A minibinder against a bacterial GIY-YIG catalytic domain-containing protein

Target sequence: MHDSNAWVDPFGLAPTNPIDRAFLKELLGSNAKNGGVYMFRTIDVRDGVEKWYVGKANNLYSRLRTHLGTGKLDPAKLSTLNVVVLPHGVETDFFKAEANIMKRFEDAGENLANKINSPGCK

Starting binder sequence: QARVFTEEEFLADVRRRLDERLADPNISARVRRRLEIMRDINRETAEAVRNGRPYEIFYLILFELFPPQ

Predicted structure:
């Protein structure tokens, strides 16, 4: 995968573009060190289809910067980034949340059509 | 456009979108029933956030059904 704003380190991963890092810092502002839940559009490598990637972080800037570095967060998709800032100490268990939601629908006589997979493309 | 929400801001945004969908007279009875369940979950989560009570994050399910625009 190529990014016009990045260069290749012959021994490792491409470094991130300072402009993209500055975008993240400006967007997050005082929330940069907070935990949260985030989502952005990405191409699911399993089927080549663009989907929402959903994840959580204890440190939003650090996690999103890592996604820039690995290429999971494509700079061309930065405009799709949505972040929900959580209070310190709030734990998120995606599987427990999914199970509780599915049970709520089942108790009401409905099945939620598709199951949520592990955090990632959906 | 990239956005940052507090929990309360996000839950309010989701409620607004659910209300918009429920206002459509052309949705099927099954879709309406599912949206009403989601609205109840959204309301309960927002109440828990306001009152500092334990809650579970349902954002993943809500995003799947009501993706950001």
């Amino acid at each position: 995968m190529h990014d016009s704003n990045a260069w290749v380190d012959p021994f490792g991963l491409a470094p991130t573009n300072p402009i993209d890092r500055a975008f993240l810092k400006e967007l997050l502002g005082s929330n940069a060190k907070n935990g949260g839940v985030y989502m952005f559009r990405t191409i699911d490598v399993r089927d080549g289809v663009e989907k929402w990637y959903v994840g959580k972080a204890n440190n939003l800037y650090s996690r999103l910067r890592t996604h820039l570095g690995t290429g999971k967060l494509d700079p061309a998709k930065l405009s799709t980034l949505n972040v929900v800032v959580l209070p310190h100490g709030v734990e998120t268990d995606f599987f427990k949340a999914e199970a509780n939601i599915m049970k709520r629908f089942e108790d009401a006589g409905e099945n939620l059509a598709n199951k949520i997979n592990s955090p990632g493309c959906k | 456009q990239a956005r940052v929400f507090t929990e309360e801001e996000f839950l309010a945004d989701v409620r607004r979108r659910l209300d918009e969908r429920l206002a459509d007279p052309n949705i099927s009875a099954r879709v309406r029933r599912r949206l009403e369940i989601m609205r109840d979950i959204n309301r309960e989560t927002a109440e828990a956030v306001r009152n500092g009570r334990p809650y579970e994050i349902f954002y993943l399910i809500l995003f799947e059904l009501f993706p950001p625009q």

All structures and binding effects described here were predicted, not measured, and may be mistaken.

The first variant carried the replacement F63→W, which was predicted to be tolerated, with no appreciable gain or loss. F63, in the binder's third helix, had rested against target M39, whereas the larger tryptophan found no lasting contact with the target. That contact therefore seemed dispensable, and the starting design remained the parent sequence.

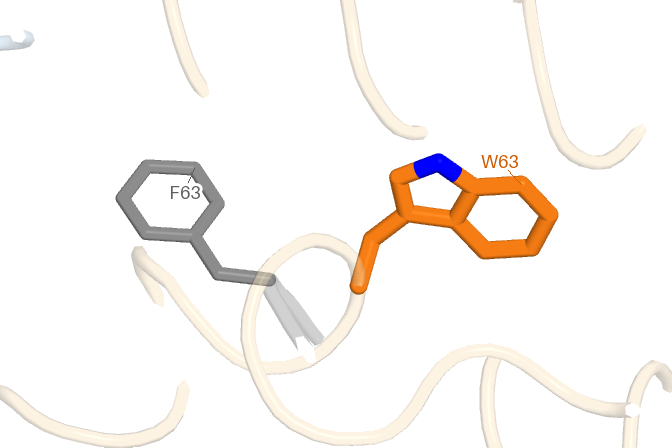
F63→W, with the old binder overlaid on the new pose, the old side chain gray and the new one orange; target residues, blue in these close-ups, are too distant to appear here. Each close-up shows one of several predicted models, with close polar atoms joined by dashes; the text goes by what most predictions agree on, which may be fewer bonds.

Together, E56→N and Y59→E were expected to help. In the loop before the third helix, E56 had formed a hydrogen bond with target N100, while N56 lay against target A97. Within that helix, Y59 had only grazed target L86, while E59 met target I101. The binder shifted, bringing its I57 against target V37 and its F58 against target E98 and I116, and giving up a salt bridge between its R33 and target E110. Moving the negative charge from loop to helix may have allowed a better fit, though this variant could not separate the two effects. Both replacements entered the parent sequence.

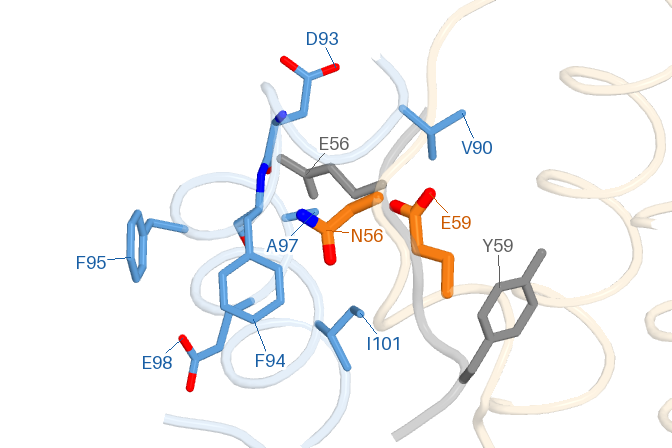
E56→N and Y59→E, shown with target residues including D93, F94, A97, E98 and I101.

A variant combining F5→M and F10→K was much less likely to bind, by the model, and was discarded. F5, in the binder's short strand, had made backbone hydrogen bonds with target V83 and V85 and touched N82 and V84. F10, in the first helix, had covered target M39 and V84. The binder now adopted a different pose, in which M5 had no stable contact and K10 lay by target P87 and V90, hydrogen bonding to the backbone of H88. Removing both rings from around V84, and introducing a charge, plausibly undid the strand pairing.

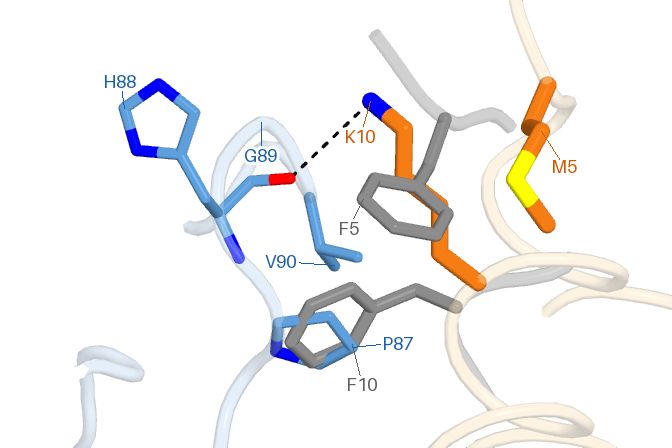
F5→M and F10→K, with the old binder overlaid on the new pose and target P87, H88, G89 and V90 drawn.

The pair E7→S and R30→Q was predicted to be damaging. E7, in the first helix, had leaned on target L86 and P87, but the short serine only brushed V84, V85 and L86. In the second helix, R30 had formed a salt bridge with target E110, which the neutral glutamine scarcely reached. Either loss could have been responsible, and neither replacement was kept.

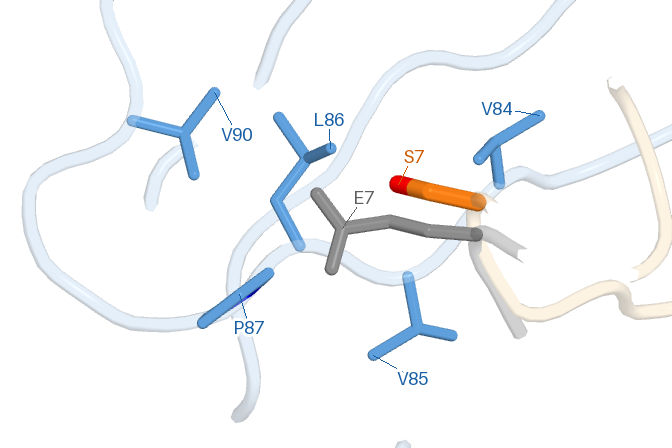
E7→S beside target V84, V85, L86, P87 and V90.

R3→H, in the binder's strand, was expected to hurt and was not adopted. Arginine and histidine made the same backbone hydrogen bonds with target L81 and V83, so the local contacts did not explain the result. Farther away, contacts were reshuffled: binder F10 lost target M39 and binder F58 lost target E98 and I116, while binder V4 gained target V83.

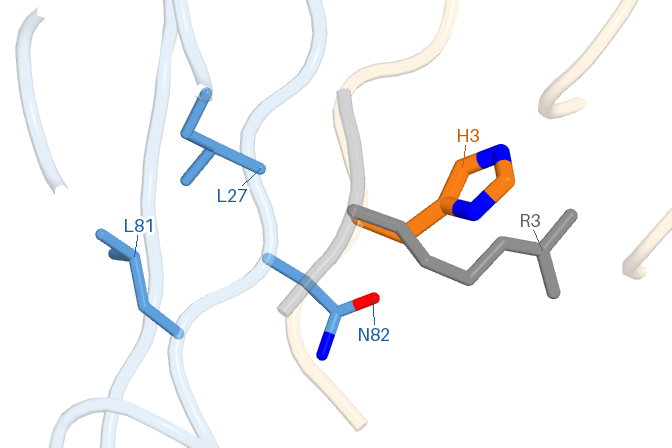
R3→H with target L27, L81 and N82.

With M38→Y in the second helix, the binder was more likely to bind, by the model. Methionine had touched target F105 alone, whereas tyrosine reached both F105 and I101. A broad aromatic ring probably covered this hydrophobic face of the target's helix more fully than the slender methionine had. Nearby, binder I37 exchanged its contact with target A108 for one with R104. Y38 became part of the parent sequence.

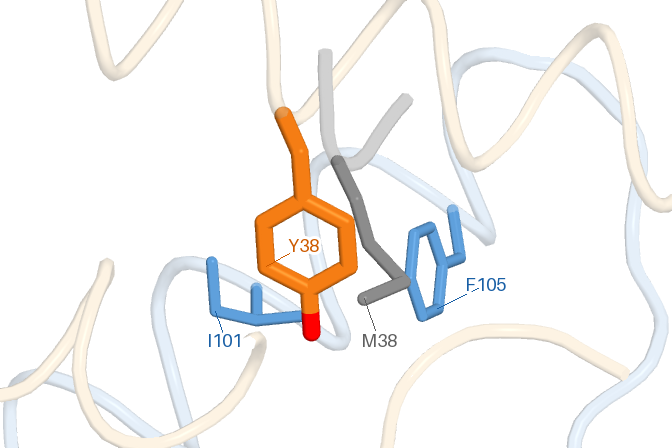
M38→Y with target I101 and F105.

One helical turn away, R34→Y was predicted to be severely damaging. R34 had lain against target F105 and E110 and formed a salt bridge with the latter. Tyrosine kept F105 and reached target L112, but lost E110, and binder Y38 no longer touched target I101. A rigid, neutral ring may have fitted poorly in a place that had held a long, flexible, positive side chain. The parent sequence kept R34.

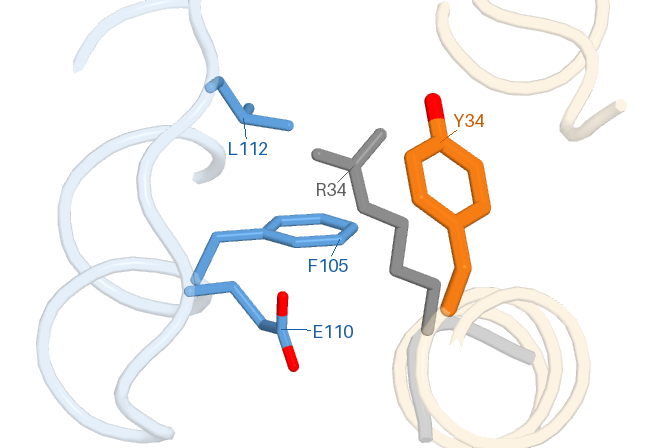
R34→Y with target F105, E110 and L112.

Near the amino terminus, A2→G was expected neither to help nor to hurt. Alanine had nestled among target F23, L27, S79 and L81. Glycine gave up those contacts but preserved the backbone hydrogen bond with S79, which suggested that the methyl group contributed little. The parent sequence was unchanged.

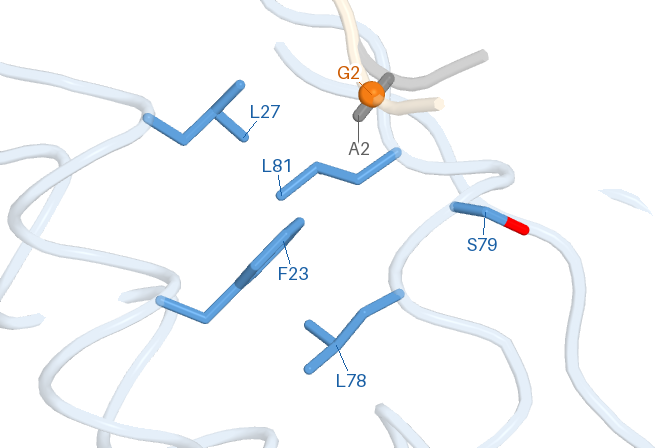
A2→G with target F23, L27, L78, S79 and L81.

N56→E, which restored the original loop residue, made the binder far less likely to bind, by the model. In the parent sequence, N56 by now touched target E91 and formed a hydrogen bond with the backbone of target D93. Glutamate lost both interactions and lay against target A97. A short, neutral amide presumably suited this acidic loop better than a longer side chain that shared its charge. The variant was rejected, and it pointed to the asparagine as a contributor to the earlier paired gain.

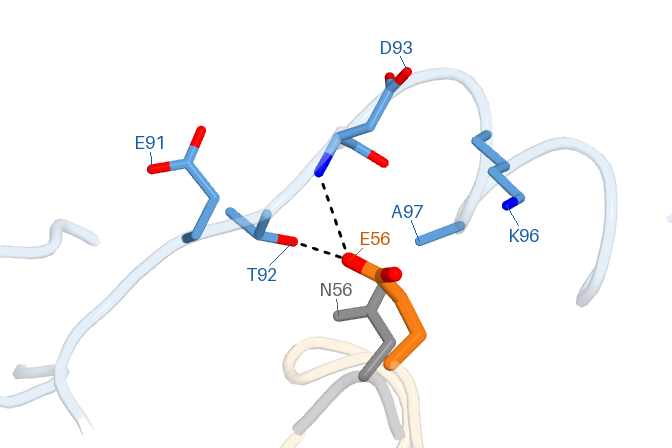
N56→E with target E91, T92, D93, K96 and A97.

In the third helix, L62→M was predicted to be tolerated, without an advantage. Leucine had contacted target F94, A97, E98 and I116, and methionine contacted F94 and I101. Either medium-sized hydrophobic residue could apparently serve, perhaps because both stayed against F94. L62 remained in the parent sequence.

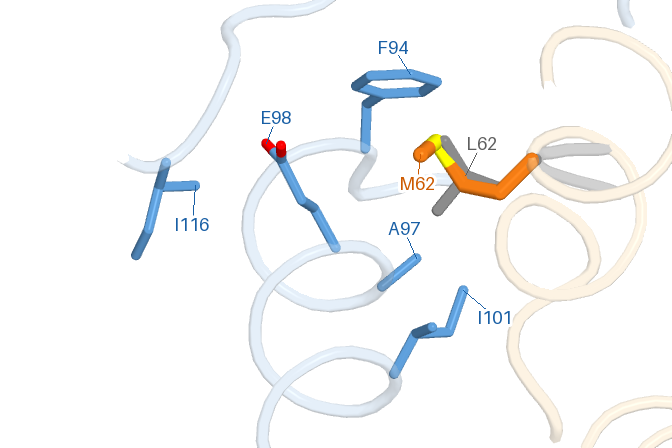
L62→M with target F94, A97, E98, I101 and I116.

The replacement F58→A, in the same helix, was predicted to be advantageous. The phenylalanine had touched target V37, V54, T92, D93 and F94, and alanine retained only T92, D93 and F94. Its neighbors gained, however: binder N56 came against target D93 and binder I57 against target V90. More distantly, binder E7 formed a backbone hydrogen bond with target V85. The ring may have been too bulky for its site, so that removing it let the binder settle more snugly. A58 was carried into the parent sequence.

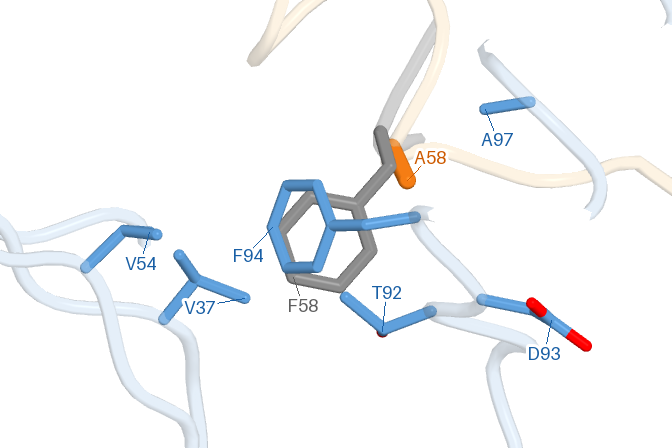
F58→A with target V37, V54, T92, D93, F94 and A97.

F10→L left the binder about as likely to bind as before, by the model. Leucine took over the phenylalanine's contact with target V84, suggesting that a hydrophobic side chain sufficed here without being aromatic. Other changes went both ways, as binder I61 gained target V84 and binder E7 lost its backbone hydrogen bond with target V85. The parent sequence retained F10.

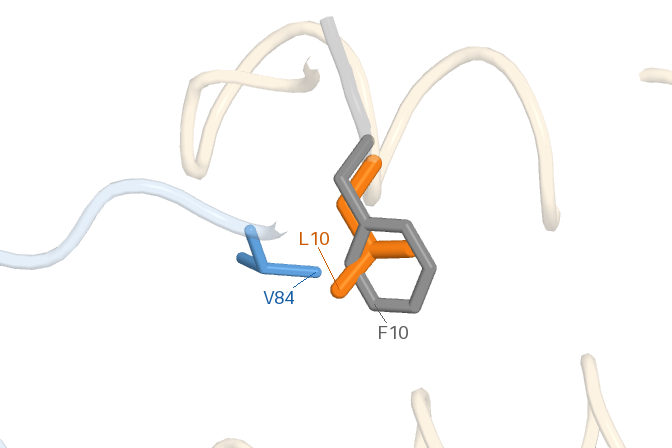
F10→L beside target V84.

When F10→L was combined with E59→Y, the variant was expected to hurt binding badly, and it was set aside. L10 again touched target V84, and Y59 reproduced the glutamate's contacts with target A97 and I101 and its hydrogen bond with N100. Since F10→L alone had been tolerated, the tyrosine was the likely cause, at least in this combination. Its own contacts did not show why, although along the strand binder V4 lost target V83 and binder F5 lost target V84.

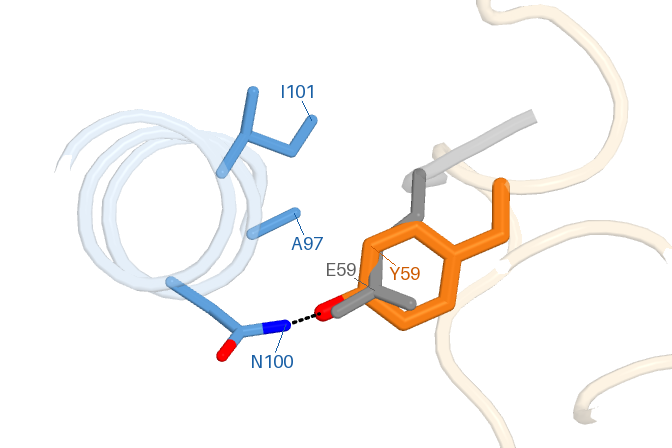
E59→Y with target A97, N100 and I101.

Q1→E together with E59→M was predicted to be highly damaging. At the amino terminus, glutamate kept the backbone hydrogen bond that glutamine had made with target S79. Methionine, however, left target A97, N100 and I101 for L86. The binder shifted, and its V4 lost target L28 and its R34 lost target F105. Position 59 was the more obvious suspect, because methionine could not replace the hydrogen bond with N100, but Q1→E was never tested alone. Neither replacement was retained.

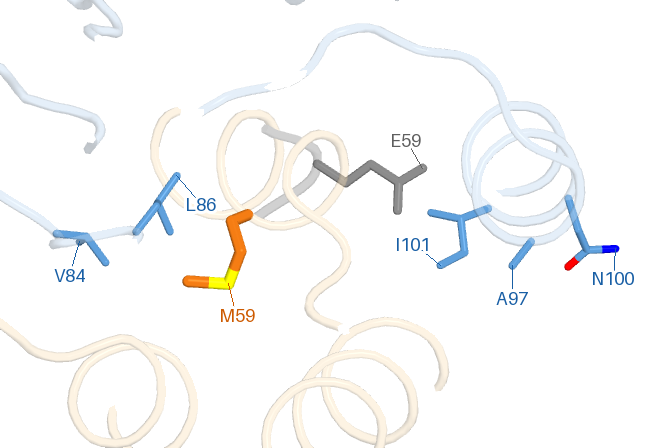
E59→M with target V84, L86, A97, N100 and I101.

The variant bearing F5→K and I37→R was much less likely to bind, by the model, and was dropped. K5 preserved the backbone hydrogen bonds with target V83 and V85 but lacked the ring's contact with V84. In the second helix, I37 had rested on target R104 and F105, whereas R37 placed a positive charge close to that of R104. The pose moved, and binder R34 lost both target F105 and E110. Charge repulsion and reduced hydrophobic contact were both plausible causes, and their shares could not be told apart.

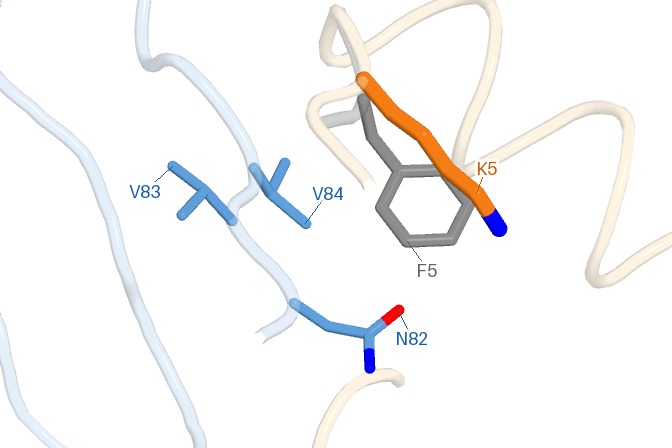
F5→K with target N82, V83 and V84.

R34→K was predicted to be tolerated, with essentially no change, so the parent sequence stayed as it was. Lysine remained against target F105 but lost the arginine's contact and salt bridge with target E110. That salt bridge was thus apparently not essential, and its loss alone was unlikely to explain the result with tyrosine. What lysine shared with arginine was a flexible chain and a positive charge, and either might have mattered.

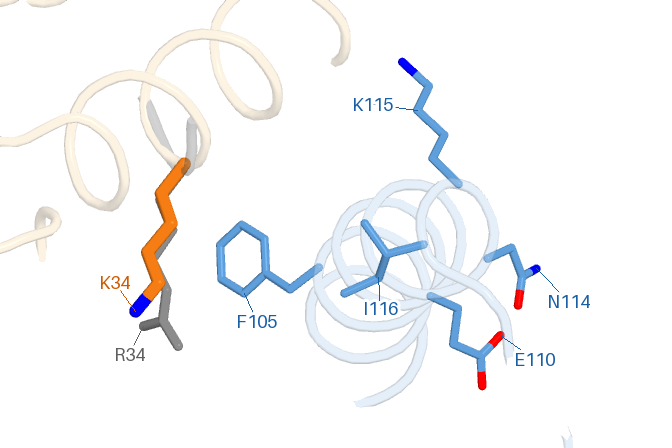
R34→K with target F105, E110, N114, K115 and I116.

The conservative replacements Y55→F and I57→L were together expected to hurt. In the loop, F55 touched target V90 just as the tyrosine had. At the start of the third helix, L57 kept the isoleucine's backbone hydrogen bond with target E91 and its contact with L86, but exchanged V90 and T92 for V84. Binder E7 also lost its backbone hydrogen bond with target V85. The branching of isoleucine may have fitted this loop better, although a role for the tyrosine hydroxyl could not be excluded. The variant was not kept.

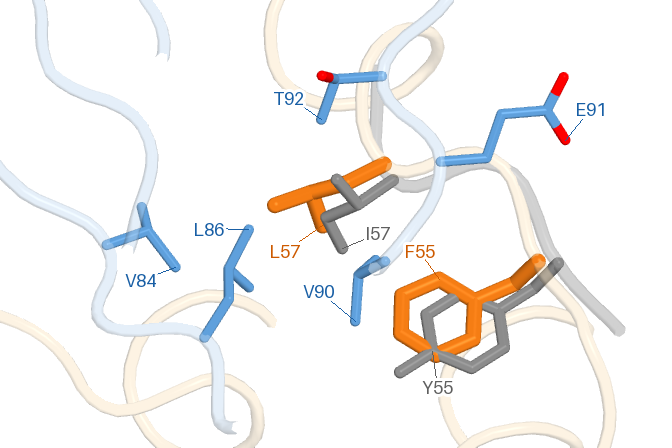
Y55→F and I57→L with target V84, L86, V90, E91 and T92.

The best design overall carried M38→Y, E56→N, F58→A and Y59→E. By the model it was far more likely to bind than the starting design, and its interface was predicted with confidence.

Final binder sequence: QARVFTEEEFLADVRRRLDERLADPNISARVRRRLEIYRDINRETAEAVRNGRPYNIAELILFELFPPQ

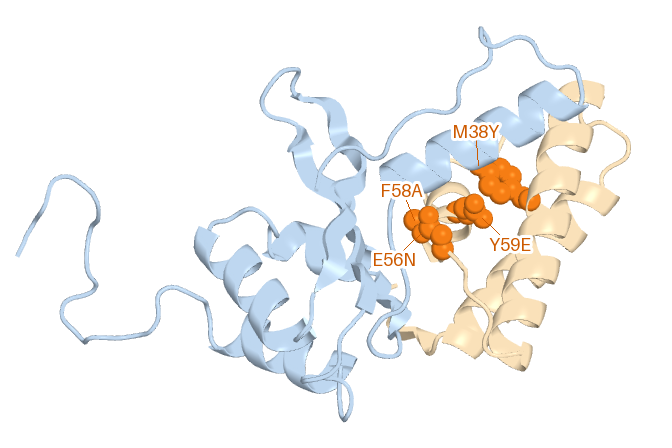
The whole final complex, with the target pale blue, the binder pale orange and the side chains that differ from the start as orange spheres.

The predictions favored a binder that engaged the target's strand, its helical face and the loop between them. Along target L81 to V85, binder R3 and F5 paired through the backbone, while F5 and a hydrophobic residue at 10, phenylalanine or leucine, covered V84. Arginine was preferred to histidine at 3, and both variants that replaced F5, each with a second replacement, fared poorly.

On the helical face around target I101, R104 and F105, the predictions favored tyrosine at binder position 38 and arginine or lysine, rather than tyrosine, at 34. I37 and I41 lay against target R104, which also formed a salt bridge with binder E44. A positive charge at 37 appeared best avoided.

At the loop from target V90 to D93 and the helix that followed, the favored binder residues were neutral asparagine at 56, isoleucine at 57 alongside Y55, small alanine at 58, glutamate at 59 against target N100, and leucine or methionine at 62 against target F94. The predictions argued against glutamate at 56, a bulky ring at 58 and, on the evidence of paired replacements, tyrosine or methionine at 59.